The target is a nuclear transport factor 2 family protein from Alphaproteobacteria. Its site is a largely hydrophobic face of β-strands, bordered by loops and helices that carry polar and charged side chains.

Target sequence: MNNEQASVDMIKSIPPLIPDRLDEARDYFADDFRWHYVNEHLPELNKTYEGVEGLKQFFIDLANKTGGSFNVRIKDAQALGNEFVIAHALPNMTLDGQSFETDAAVIWRIVGGKISEAWDIPGVNSAIRMDEGPAISSLPK

Starting minibinder, 75 residues: MKLEKELEKIEKEFLKQIMEFIQDKHKEYFEKGEKAKSEEEYLKVVEEYKKLLKEFIEVFLNLKEKYKKVIEKHQ

Every structure, gain, loss and unchanged result described here is computed rather than measured.

The binder lays two helices across the site. In helix 1, F14, I18 and I22 cover a strip including target F84, I107 and W119; in helix 2, F56 and F60 meet target I86 and its neighbors. Each trial is compared with the parent, the best design so far. Residues belong to the binder unless labeled as the target's.

Trial 1, F to L at position 60 with K to R at position 64, scores far below the parent. F60 had rested on target Q78, A79, L80 and I86, while K64 formed a salt bridge to target E4. The variant cannot be placed reliably, so poorer coverage by the smaller leucine is only a possible cause.

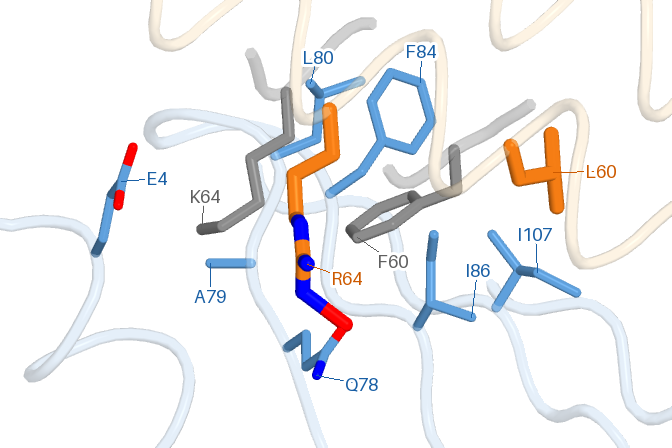
Replacements F to L at position 60 and K to R at position 64 near target E4, L80 and I86, with old side chains gray, new ones orange and target residues blue. In every panel, a dashed line is a polar contact in that particular model; the text goes by what most predictions agree on, which may be fewer bonds.

Trial 2 combines I to Y at position 18 with F to I at position 60 and is strongly disfavored by the calculation. I18 had fitted against target F84, I107 and W119. Tyrosine may crowd this hydrophobic patch while isoleucine underfills the other, but the new arrangement is uncertain.

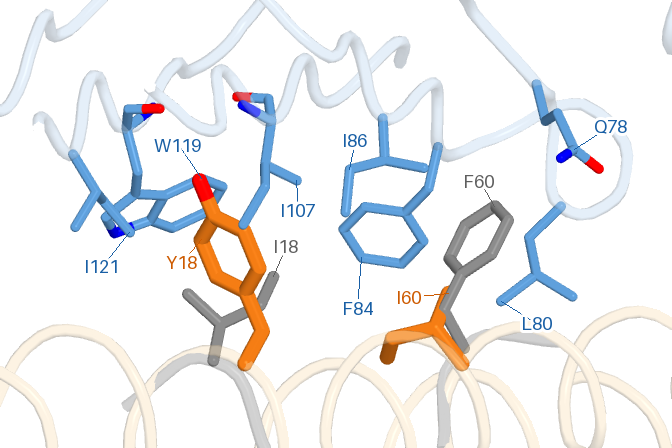
Replacements I to Y at position 18 and F to I at position 60, overlaid on the parent's pose near target I86, I107 and W119.

In trial 3, H to L at position 26 and E to K at position 34 score about level with the parent, which is retained. Leucine keeps histidine's contact with target I121 but loses target V38 and the hydrogen bond to target E40. The binder shifts, and a new salt bridge from K34 to target E40 may compensate.

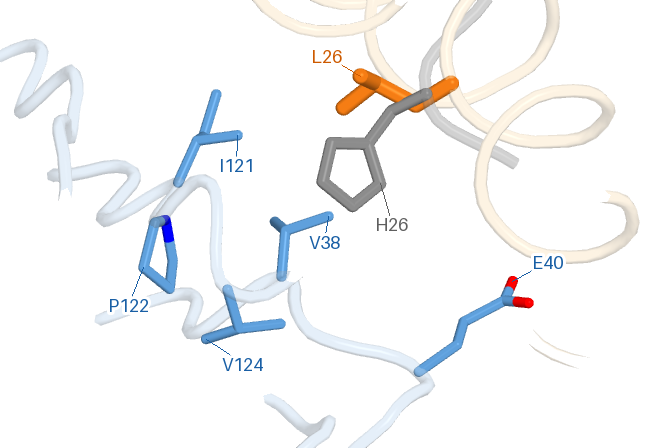
Replacement H to L at position 26 near target V38, E40 and I121.

Trial 4, K to L at position 27 with F to Y at position 60, falls far below the parent. K27 had only grazed target E40. A hydroxyl at position 60 could be costly to bury near target L80 and I86, although no dependable structure supports this explanation.

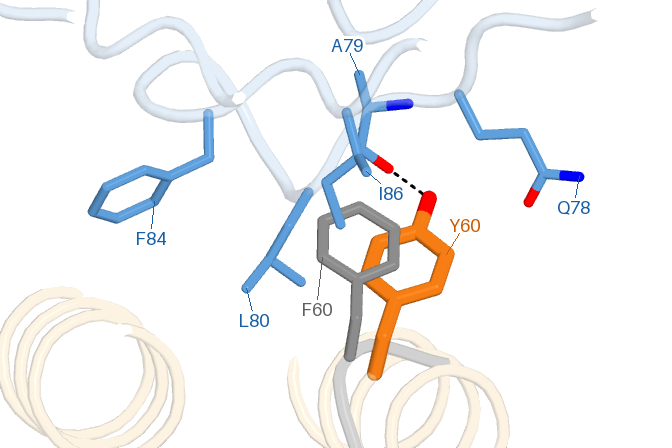
Replacement F to Y at position 60 near target Q78, L80 and I86.

Trial 5 introduces E to Q at position 11 and F to E at position 56, a pair the calculation strongly disfavors. The variant's placement is unresolved. Removing a like charge beside target E83 seems helpful, but replacing the ring on target I86 and I107 with a carboxylate plausibly costs more.

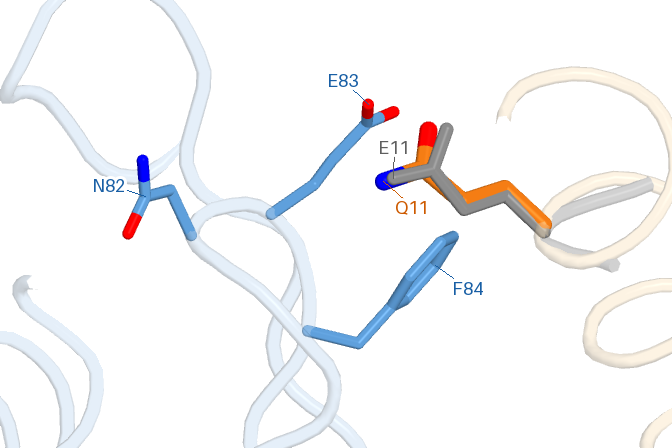
Replacement E to Q at position 11 near target E83 and F84.

In trial 6, E to R at position 8 and Y to E at position 29 are favored, and both are carried forward. Y29 had brushed target V124, whereas E29 makes a backbone hydrogen bond with target N125. L15 also gains contact with target R109. Position 8 has no steady partner before or after, but its contribution cannot be separated.

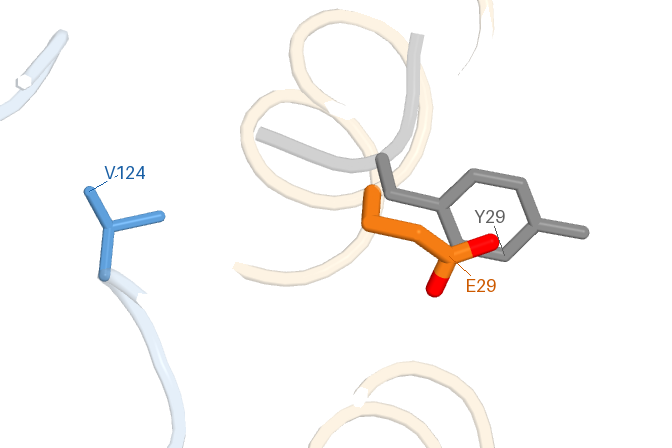
Replacement Y to E at position 29 near target V124.

Trial 7 changes L to I at position 15, M to N at position 19, E to D at position 39 and F to Q at position 56, and scores far below the parent. Position 15 keeps target F84 but releases target R109 and W119, and position 56 leaves target I86 and I107. Lost hydrophobic packing is a likely cause, since positions 19 and 39 hardly engage the target.

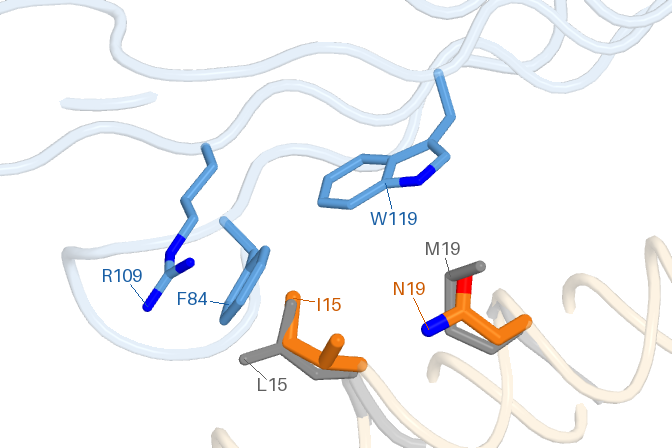
Replacements L to I at position 15 and M to N at position 19 near target F84, R109 and W119.

Trial 8, V to L at position 45 with K to N at position 68, scores above the parent and succeeds it. The longer leucine settles against target N125, which valine scarcely reached. N68 hydrogen-bonds to target N2, where lysine had no lasting contact. Either replacement could explain the gain, which comes despite V46 losing target N125.

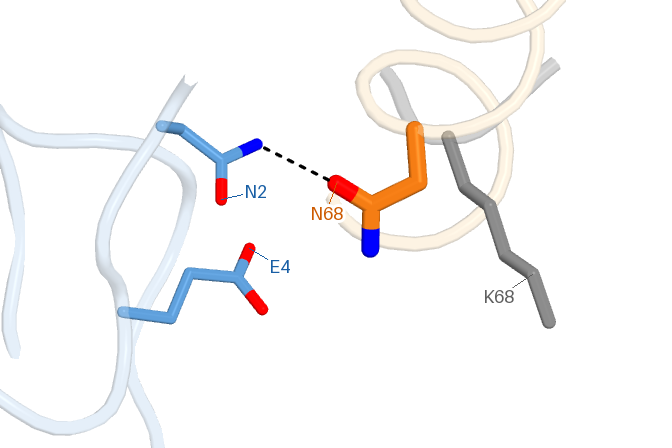
Replacement K to N at position 68 near target N2 and E4.

Trial 9 combines K to G at position 27, F to H at position 30, L to E at position 61 and N to H at position 68; the result is essentially neutral, and the parent stays. The packing of F30 against target E40, H41 and V124 disappears. E61 hydrogen-bonds to target Q78, and position 68 trades target N2 for target E4, perhaps offsetting that loss.

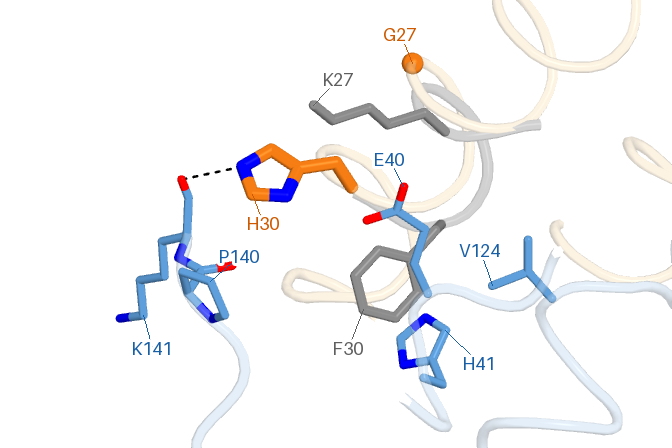
Replacements K to G at position 27 and F to H at position 30 near target E40, H41 and V124.

In trial 10, H to R at position 26, E to Y at position 29, E to D at position 31 and N to K at position 68 are strongly disfavored. R26 forms a salt bridge with target E40, but positions 29 and 68 lose their hydrogen bonds to target N125 and N2. R8 also loses a salt bridge to target E83 present in the current parent. These losses may outweigh the new pairing.

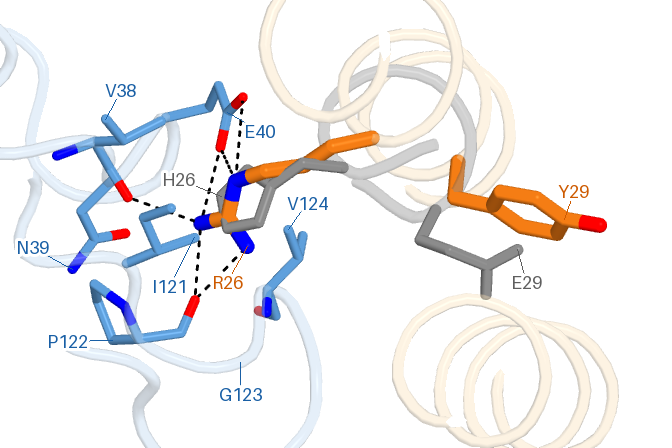
Replacements H to R at position 26 and E to Y at position 29 near target V38, E40 and V124.

Trial 11 makes F to K at position 30, L to K at position 53, K to I at position 64 and N to D at position 68, scoring far below the parent. The binder docks differently: position 53 moves from target H88, D103 and A105 to the backbone of target A79, I64 meets target F84 and W119, and D68 pairs with target R109. Exchanging hydrophobic and charged side chains probably undermines the original fit.

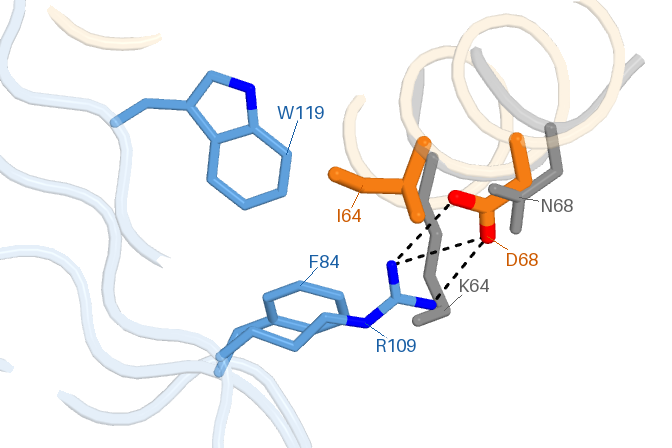
Replacements K to I at position 64 and N to D at position 68 near target F84, R109 and W119, with the parent overlaid on the new pose.

Trial 12, V to P at position 46 with F to L at position 60, is heavily disfavored by the calculation. Proline preserves valine's contacts with target S126 and I128, whereas L60 merely skims target I86 and leaves the rest of the ring's patch. This points toward position 60 without isolating it.

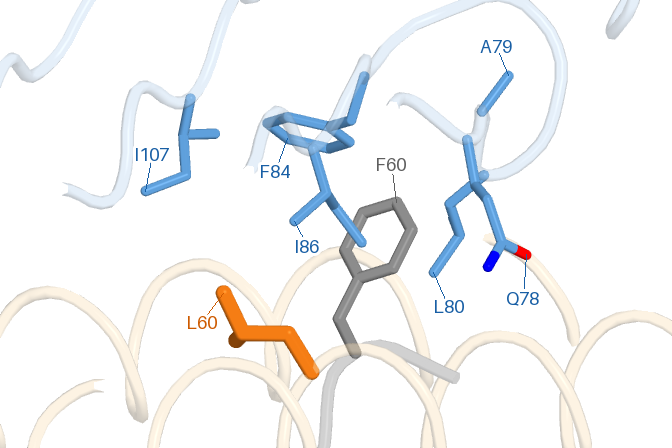
Replacement F to L at position 60 near target A79, L80 and I86.

Trial 13 brings E to N at position 11, V to P at position 46, L to M at position 53 and K to D at position 54, scores above the parent and takes its place. N11 turns a like-charge encounter with target E83 into a hydrogen bond. Flexible M53 keeps leucine's partners and adds target A104, while P46 and D54 make little or no contact. Elsewhere, Y42 reaches target R129 and Y49 hydrogen-bonds to the backbone of target I121. Reduced repulsion and closer packing may both contribute.

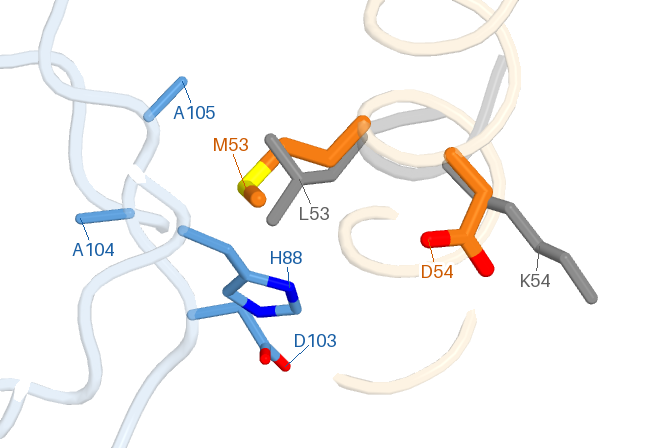
Replacements L to M at position 53 and K to D at position 54 near target H88, D103, A104 and A105.

In trial 14, F to L at position 14 and L to W at position 15 score far below the parent. L14 retains target F84 but no longer spans target L80 and I107, and tryptophan reaches only the partners L15 already had. Extra bulk at position 15 apparently cannot replace the neighboring ring.

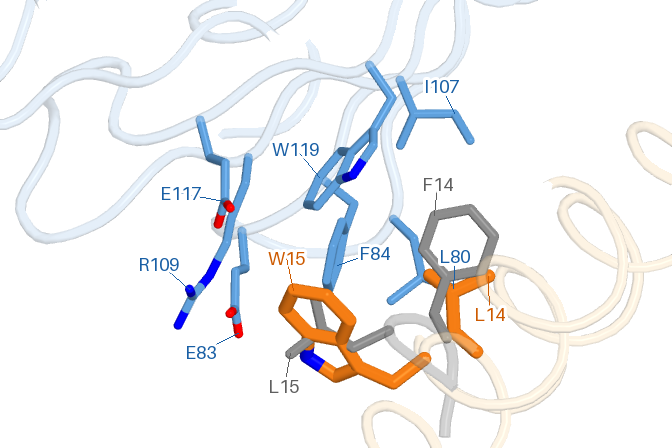
Replacements F to L at position 14 and L to W at position 15 near target L80, F84, I107 and W119.

Trial 15 pairs F to T at position 21 with E to K at position 39 and is strongly disfavored. The small threonine loses the ring's contact with target I121, and I22 separates from target W119. Position 39 only swaps a glancing contact with target I136 for one with target E132, so looser helix 1 packing is the likelier cause.

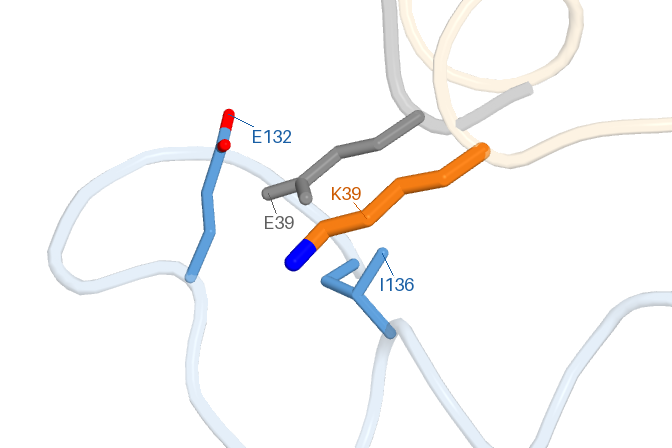
Replacement E to K at position 39 near target E132 and I136.

Trial 16, with F to L at position 21, E to Q at position 29, L to V at position 45 and F to L at position 60, lands far below the parent. Here L60 keeps the ring's partners, but the binder shifts. Position 21 loses target I121, positions 29 and 45 lose target N125, and I18 leaves target W119, suggesting a penalty spread across the interface.

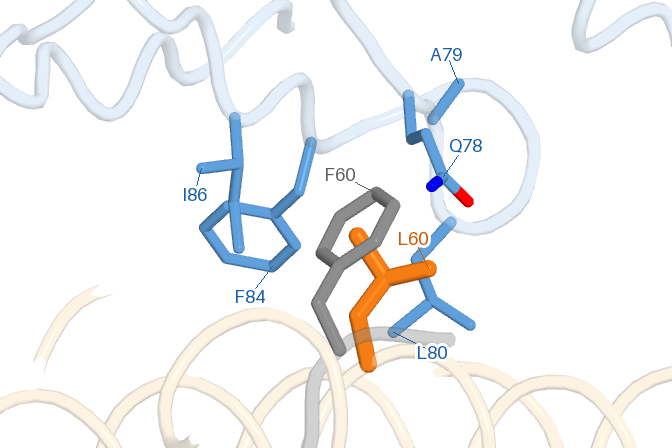
Replacement F to L at position 60 near target Q78, A79, L80 and I86.

Trial 17 changes I to W at position 18, A to W at position 36, P to N at position 46 and F to L at position 56, and the calculation strongly disfavors it. No trustworthy complex emerges. I18 and F56 had both touched target I107, so enlarging one and shrinking the other may spoil their joint fit.

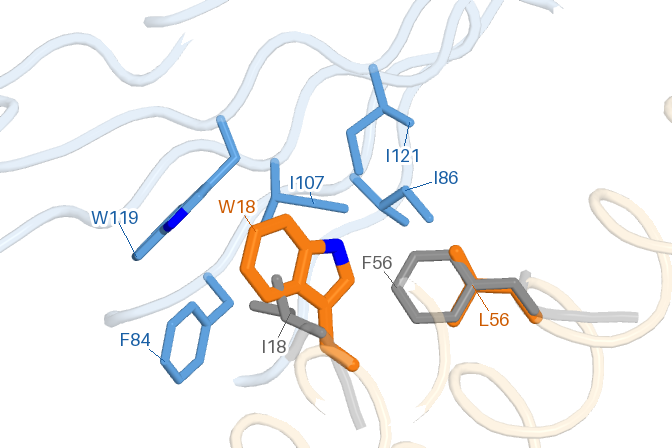
Replacements I to W at position 18 and F to L at position 56 near target I86, I107 and W119.

In trial 18, F to L at position 30 and Y to K at position 42 score below the parent. L30 keeps only a faint contact with target E40. K42 gives up tyrosine's packing against target N125 and R129 and its hydrogen bond to the backbone of target S126. New hydrogen bonds from K25 to the target backbone seem insufficient to compensate.

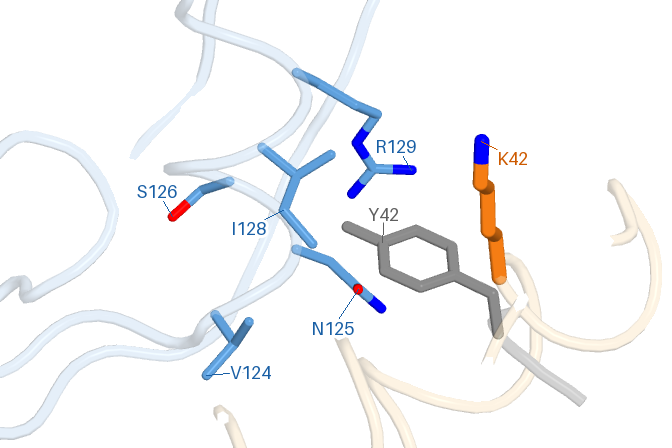
Replacement Y to K at position 42 near target N125, S126 and R129.

The best design is that of trial 13, which also carries the replacements of trials 6 and 8. It scores far above the start, and its interface is predicted with confidence.

Final sequence: MKLEKELRKINKEFLKQIMEFIQDKHKEEFEKGEKAKSEEEYLKLPEEYKKLMDEFIEVFLNLKEKYNKVIEKHQ

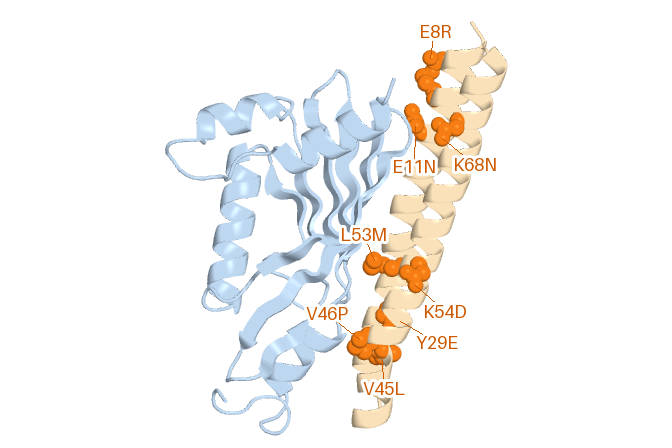
The final complex, with the target pale blue, the binder pale orange and side chains that differ from the start as orange spheres.

The predictions favor a closely fitted hydrophobic core: aromatic F14, F21, F56 and F60 with aliphatic L15, I18 and I22, covering target L80, F84, I86, I107, W119 and I121. Beside it, they favor flexible M53 near target A104, rings at positions 30, 42 and 49, and leucine at position 45 against target N125. The preferred rim has complementary polar groups: neutral N11 beside target E83, H26 bonded to target E40, a backbone hydrogen bond from position 29 to target N125, and positive K64 opposite target E4.

Because replacements come in groups, these individual preferences remain inferences. The predictions argue against shrinking the core rings, making them polar or charged, or placing bulky aromatics at positions 15 and 18. Every variant that replaces F56 or F60 scores far below its parent.